A phenylalanine on a loop is the most distinctive residue at this site on a NAC domain-containing protein from Camelineae. Nearby lie a helical stretch bearing glutamates and further loops that mix hydrophobic and polar side chains. The starting design was a 75-residue, three-helix minibinder.

Target sequence: MSMVEEFYDEEEELVGFRFNPSEEELILDYLLPKLGFYQPKTIYLLEDKDEIYAKVPWRLKHTENGIFEPNEWFYFVKKTNRKVKGWKATGGLKDVLSKKNGKVIGKKRNRSFYVEGERSGWTMTEYSSIGNQNQLLCHLKGP

Starting design: SDKEEMKMLKAMVFEAYSDLLQGKISNSEYISKLKKIAERIKKLIKTTKDKASKKNYKIQLKDAERIIKAAEKKQ

Folding the sequences together gives this model.
Amino acid sequence: MSMVEEFYDEEEELVGFRFNPSEEELILDYLLPKLGFYQPKTIYLLEDKDEIYAKVPWRLKHTENGIFEPNEWFYFVKKTNRKVKGWKATGGLKDVLSKKNGKVIGKKRNRSFYVEGERSGWTMTEYSSIGNQNQLLCHLKGP
Amino acid sequence: SDKEEMKMLKAMVFEAYSDLLQGKISNSEYISKLKKIAERIKKLIKTTKDKASKKNYKIQLKDAERIIKAAEKKQ
Repeated sequence: MSMVEEFYDEEEELVGFRFNPSEEELILDYLLPKLGFYQPKTIYLLEDKDEIYAKVPWRLKHTENGIFEPNEWFYFVKKTNRKVKGWKATGGLKDVLSKKNGKVIGKKRNRSFYVEGERSGWTMTEYSSIGNQNQLLCHLKGP
Repeated sequence: SDKEEMKMLKAMVFEAYSDLLQGKISNSEYISKLKKIAERIKKLIKTTKDKASKKNYKIQLKDAERIIKAAEKKQ
């Protein structure tokens, strides 16, 4: 398993098969290996969807795999110049810190999709490495 | 141990899904692998005496079955 063993205490509880990674896991276990920083173990668990900004989010085809939480998806996205109007940042670019040592391991930005000035209920968190803003990992949530 | 086997089975589910996405296996082969994993979970449920572990393994089984259903709908 590519994920470093996460350990709570001696009475570890097993949870379900849902893919629900932390922000740290998304960056360290998926994004950085995707960029070639080290060897991946499960890098292909997430699909490429470079067209994620090319259409309104409800018109894109999203795979229902039973592994993600309902109405949530994770995609690798290469930045493009083509964007539909509607995605707006809901905050600034923020650092993502390692819980182990407090160091910055990547960046994130939250976005909401708006229709005629109102929130549609679609949101996204974009994750990037410190040095490469062109390859994103996007956590998309529908209403 | 039973906990170690359950961790291995979870990893096998994700690996099988990765193989499917990469085109290394068909959707039919994916479903077959998932069903074998579910059978191994059923065996763990039957042999495990600790009540908390048994409850946890039943939750894992339900999740595996949900993933199988999603794969079957894709056909």

All structures and binding outcomes described here were computed rather than measured. At the outset, helices 1 and 3 of the binder flanked the target's Phe17, which Ile41 of helix 2 also reached. Each round made one or more replacements in the template, the best binder so far, and was compared with it.

## Round 1: Lys3

Lys3→His altered a residue early in helix 1 that had no lasting contact with the target. The replacement was predicted to be neutral and was not kept. Histidine made no stable contact either.

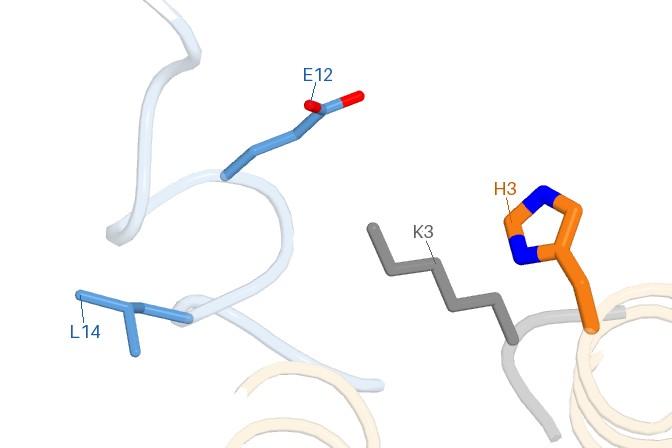
Lys3→His near the target's Glu12 and Leu14, with the old side chain gray, the new one orange and target residues blue. These views use one predicted model apiece and draw its polar contacts as dashes; the text counts only contacts that most of the models share.

## Round 2: Tyr17

Tyr17→His replaced a helix 1 residue that lay against the target's Leu45, Asn65 and Ile67 and hydrogen-bonded to Asn65. The design ranked worse. Histidine still touched Asn65 and Ile67 but lost Leu45 and the hydrogen bond, perhaps because its smaller ring could not bridge the two loops.

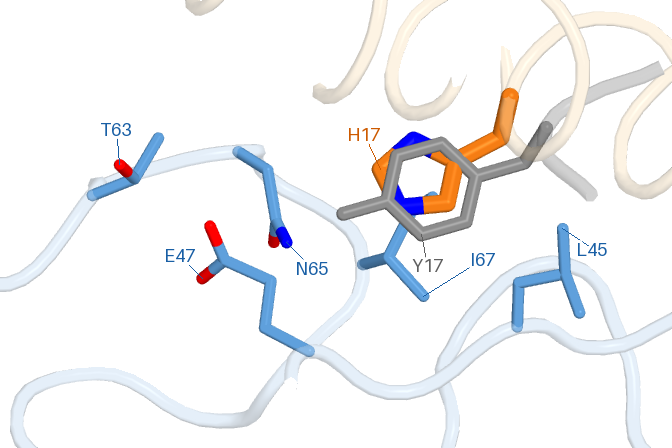
Tyr17→His with the target's Leu45, Asn65 and Ile67.

## Round 3: Lys10

Lys10→Arg changed a helix 1 residue that rested on the target's Phe17 and hydrogen-bonded to the backbone of Gly16. Predicted binding was essentially unchanged, and lysine stayed. Arginine, also a long hydrogen-bond donor, reproduced both interactions.

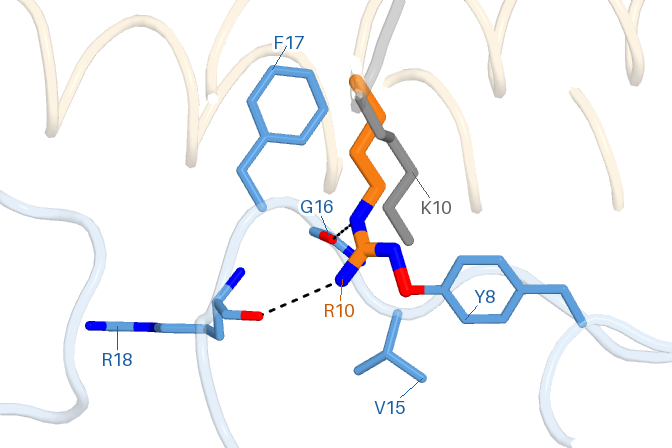
Lys10→Arg beside the target's Gly16 and Phe17.

## Round 4: Lys7 and Lys10

Lys7→Asn + Lys10→Phe replaced the salt-bridge partner of the target's Glu12 along with the lysine engaging its Gly16 and Phe17. The pair was predicted to be strongly deleterious, and the binder could not be placed reliably. Losing both charged, hydrogen-bonding groups may have been responsible, but their effects could not be separated.

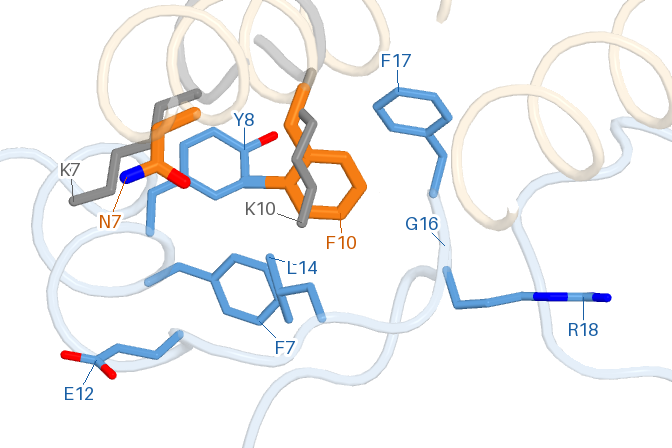
Lys7→Asn + Lys10→Phe near the target's Glu12, Gly16 and Phe17.

## Round 5: Tyr17

Tyr17→Gln put a flexible amide in place of the ring contacting the target's Leu45, Asn65 and Ile67. This was a poorer predicted binder, with an uncertain binding geometry. Glutamine can form hydrogen bonds, so the missing aromatic surface probably mattered.

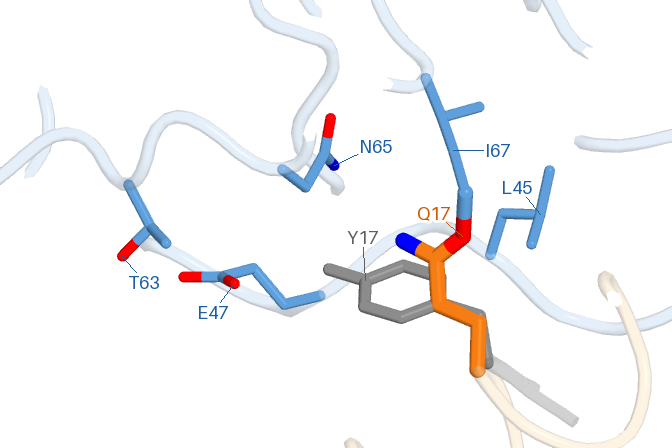
Tyr17→Gln with the target's Leu45, Asn65 and Ile67.

## Round 6: Tyr17 and Asp63

Tyr17→Thr + Asp63→Phe changed the same tyrosine and a helix 3 aspartate that touched the target's Phe17 and hydrogen-bonded to its backbone. Predicted binding was much weaker, and no dependable arrangement emerged. Threonine was probably too short to stand in for tyrosine, and phenylalanine may have crowded the loop, though neither was tested alone.

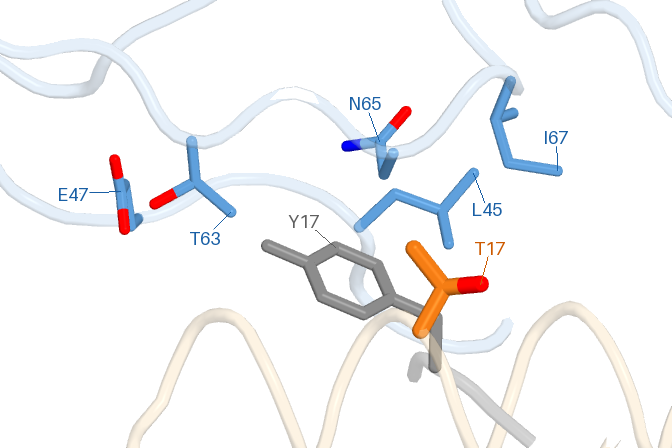
Tyr17→Thr, one of the pair, with the target's Leu45, Asn65 and Ile67.

## Round 7: Asn56

Asn56→Tyr enlarged a helix 3 residue that only grazed the target's Leu14. The design ranked about level, so asparagine remained. Tyrosine reached the target's Glu13, a peripheral contact that apparently added little.

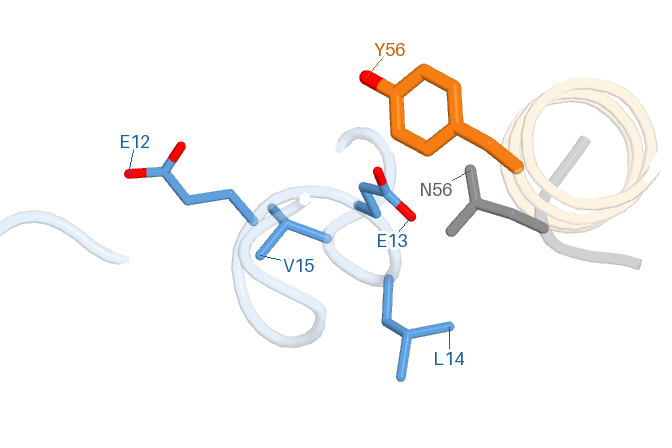
Asn56→Tyr near the target's Glu13 and Leu14.

## Round 8: Tyr17

Tyr17→Arg offered a long, charged side chain where tyrosine met the target's Leu45, Asn65 and Ile67. The modelled interface deteriorated. Like histidine, arginine retained Asn65 and Ile67 but lost Leu45 and the hydrogen bond, and the binder's Gln22 left the target's Tyr44. Length evidently could not substitute for tyrosine's shape and hydroxyl.

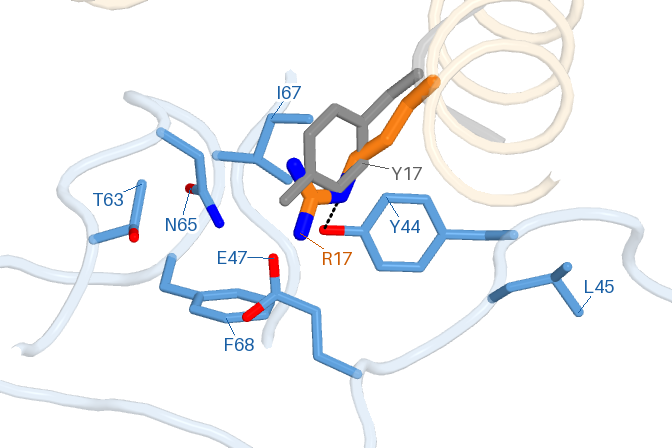
Tyr17→Arg with the target's Tyr44, Leu45, Asn65 and Ile67.

## Round 9: Glu15 and Asp63

Glu15→Gln + Asp63→Ala changed a helix 1 residue with no persistent target contact and the aspartate bonded to the backbone of the target's Phe17. The pair was predicted to be beneficial and became the template. Gln15 brushed the target's Thr42 and Ile43, while Ala63 gave up the hydrogen bond and nestled against Gly16 and Phe17. A snugger fit or less negative charge facing an acidic target could explain the gain, which cannot be assigned to either replacement.

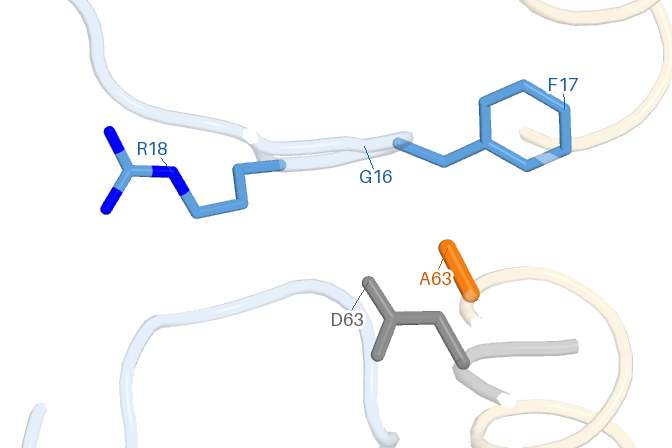
Asp63→Ala, one of the pair, beside the target's Gly16 and Phe17.

## Round 10: Ala11 and Ala70

Ala11→His + Ala70→Thr enlarged a helix 1 alanine without a regular partner and a helix 3 alanine touching the target's Asn65. The combination was predicted to be neutral and was set aside. His11 met the target's Ile43 and Thr70 added Glu64, but contacts lost by the binder's Asn56 and Arg66 may have offset these.

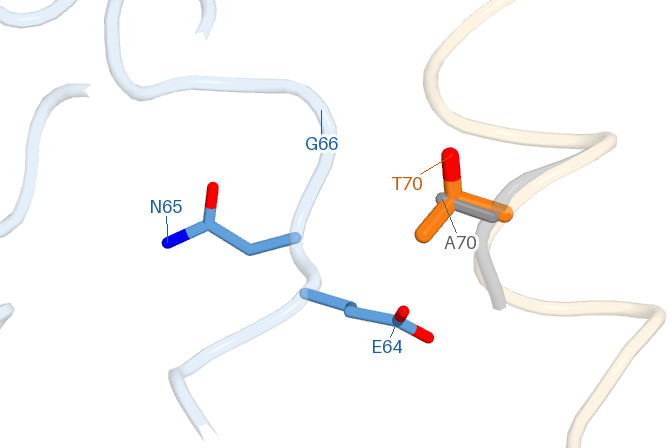
Ala70→Thr, one of the pair, near the target's Glu64 and Asn65.

## Round 11: Gln22 and Arg66

Gln22→Met + Arg66→Tyr replaced a helix 1 residue lying on the target's Tyr44 and a helix 3 residue hydrogen-bonded to the backbone of its Gly66. The design ranked far worse. Both new side chains still touched those partners, but the hydrogen bond vanished and the binder's Ala63 lost the target's Gly16. Arginine's removal was a plausible cause, although methionine could not be cleared.

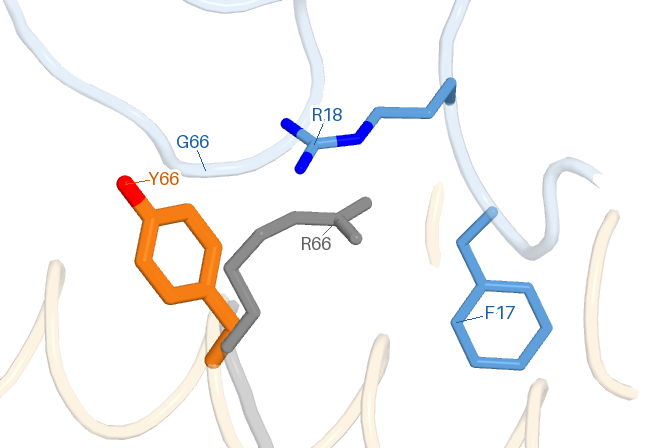
Arg66→Tyr, one of the pair, with the target's Phe17, Arg18 and Gly66.

## Round 12: Met6

Met6→Gln made polar a helix 1 residue that sat against the target's Phe17. The modelled interface improved greatly, and this design became the template. Glutamine itself only skimmed the target's Val15. However, the binder's Leu9 now reached Phe17, its Asn56 met Val15 and its Ile59 met Glu12, while contacts with the target's Glu13 disappeared. Methionine may therefore have obstructed a better seating of this part of the target.

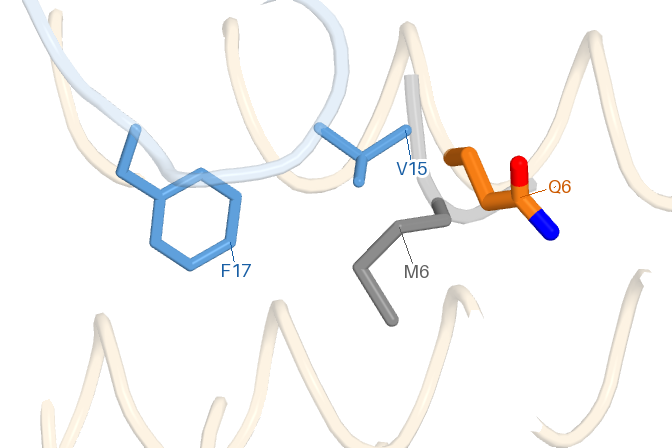
Met6→Gln near the target's Val15 and Phe17.

## Round 13: Asn56

Asn56→Ala trimmed the residue now touching the target's Val15. Predicted binding hardly moved, and the template stood. Alanine preserved that contact, suggesting that the amide was dispensable.

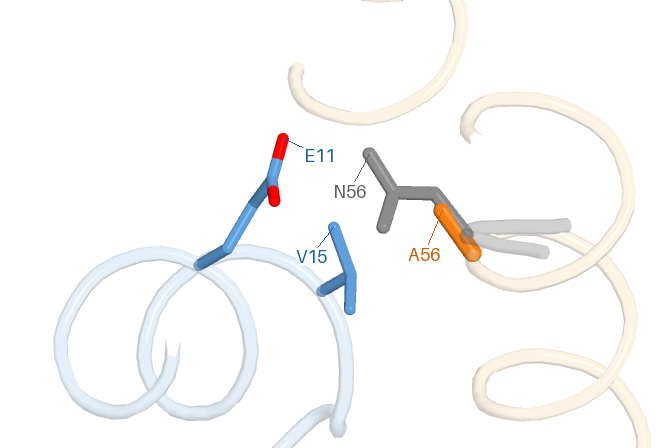
Asn56→Ala near the target's Glu11 and Val15.

## Round 14: Ala63

Ala63→Pro altered the residue fitted against the target's Gly16 and Phe17. The result was a much poorer predicted binder. Proline kept both contacts, though the binder's Ile59 lost the target's Glu12. Lacking a backbone NH, proline probably strained helix 3.

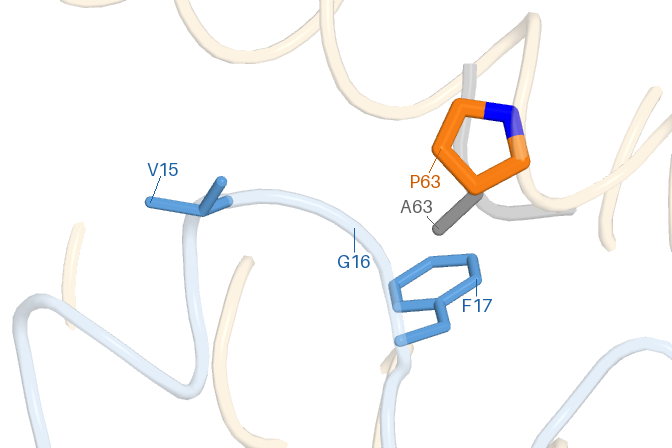
Ala63→Pro beside the target's Gly16 and Phe17.

## Round 15: Ala70

Ala70→Val added bulk next to the target's Asn65. It ranked alongside the template and was not adopted. Valine also touched the target's Glu64, and the binder's Lys74 exchanged its contact with Thr63 for a hydrogen bond to the Glu64 backbone, apparently an even trade.

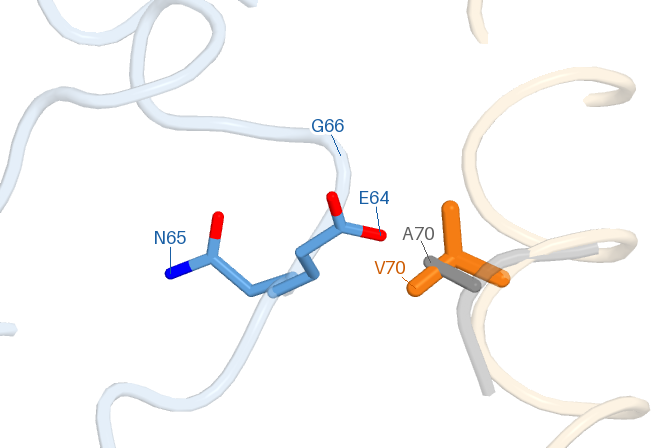
Ala70→Val near the target's Glu64 and Asn65.

## Round 16: Ala70 and Lys74

Ala70→Thr + Lys74→His changed the late helix 3 residues touching the target's Asn65 and Thr63, respectively. The modelled interface was no better or worse, and neither was retained. Both contacts survived, Thr70 also reached the target's Glu64, and His74 hydrogen-bonded to its backbone. Extra interactions at this edge seemed to count for little.

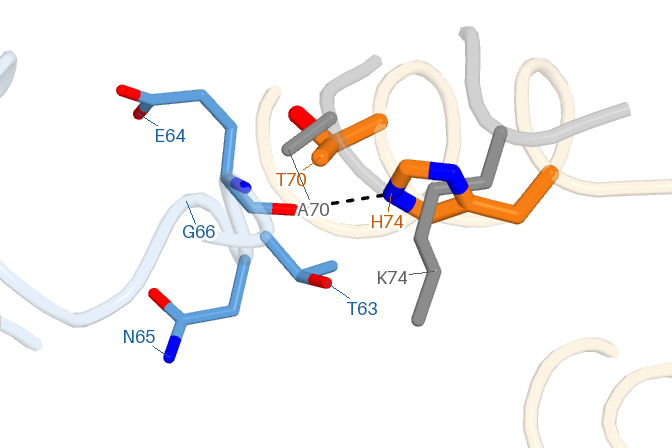
Ala70→Thr + Lys74→His along the target's Thr63, Glu64 and Asn65.

## Round 17: Ala52

Ala52→Lys added positive charge at a helix 3 position that had no consistent target contact. Its predicted effect was neutral, so alanine stayed. Lysine made only glancing contact with the target's Glu11, probably too little to matter.

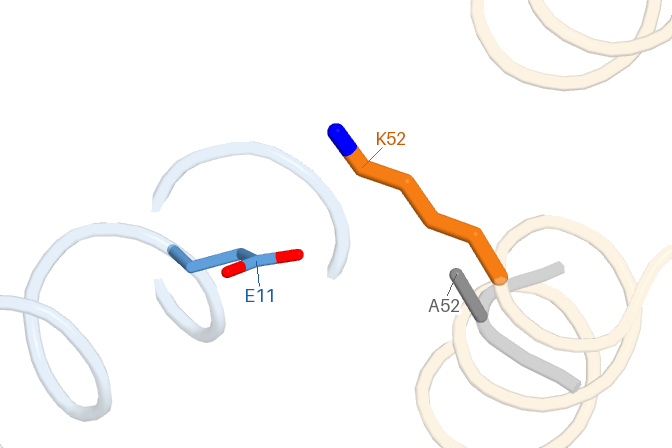
Ala52→Lys near the target's Glu11.

## Round 18: Leu21

Leu21→Lys put a charge on the helix 1 position covering the target's Tyr44 and Leu45. Predicted binding was far weaker. Lysine formed a salt bridge with the target's Glu47 but abandoned both earlier contacts. An exposed ion pair, competing with water, probably could not repay the lost hydrophobic burial.

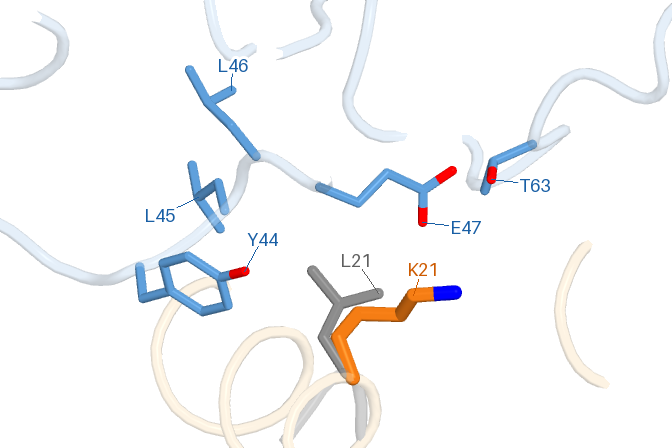
Leu21→Lys with the target's Tyr44, Leu45 and Glu47.

## Round 19: Lys10

Lys10→Arg was repeated on the current template, where lysine lay against the target's Phe17. Again the ranking was about equal, and lysine was kept. Arginine retained Phe17, touched the target's Leu14 and hydrogen-bonded to the backbones of Glu13 and Arg18. These gains may have been cancelled as the binder's Leu21 lost Tyr44 and its Ile59 lost Glu12.

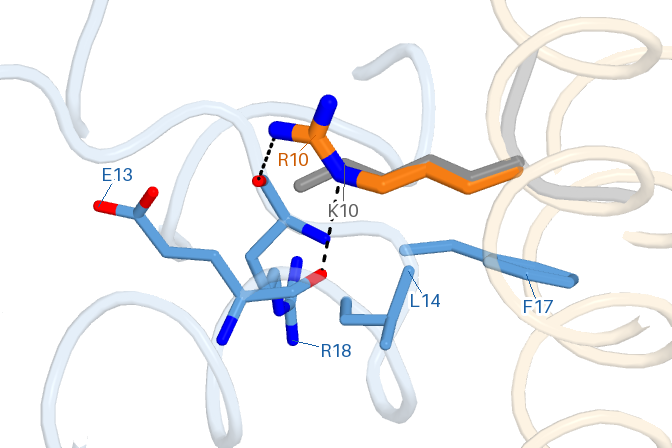
Lys10→Arg among the target's Glu13, Leu14, Phe17 and Arg18.

## What the predictions favor

The best design was that of round 12, carrying Met6→Gln + Glu15→Gln + Asp63→Ala. It ranked far better than the start, and its interface was predicted with confidence.

Final design: SDKEEQKMLKAMVFQAYSDLLQGKISNSEYISKLKKIAERIKKLIKTTKDKASKKNYKIQLKAAERIIKAAEKKQ

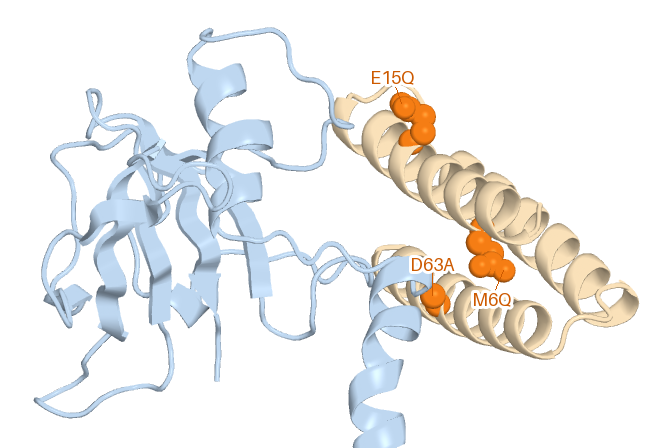
The final complex, with the target pale blue, the binder pale orange and side chains differing from the start as orange spheres.

The predictions favored enclosing the target's Phe17 in a largely nonpolar pocket, formed by the binder's Leu9, Lys10, Val13, Phe14, Ile41, Gln60, Ala63 and Ile67. Several of these were never varied, so their importance was inferred from structure alone. Around this pocket, glutamine was preferred to methionine at binder position 6, lysine and arginine served equally at 10, and small, helix-compatible alanine suited 63, though it arrived together with Gln15.

On the neighbouring loops, the predictions favored the binder's Tyr17 against the target's Asn65 and Ile67, and hydrophobic Leu21 over its Tyr44 and Leu45. The binder's Arg66, hydrogen-bonded to the target's backbone, also appeared worth keeping, on the evidence of a paired replacement. Binder positions 3, 11, 52, 56, 70 and 74 tolerated change without predicted gain. The changes to avoid were replacing Tyr17, removing Lys7 and Lys10 together, putting proline at 63, and trading the hydrophobic contact at 21 for a salt bridge.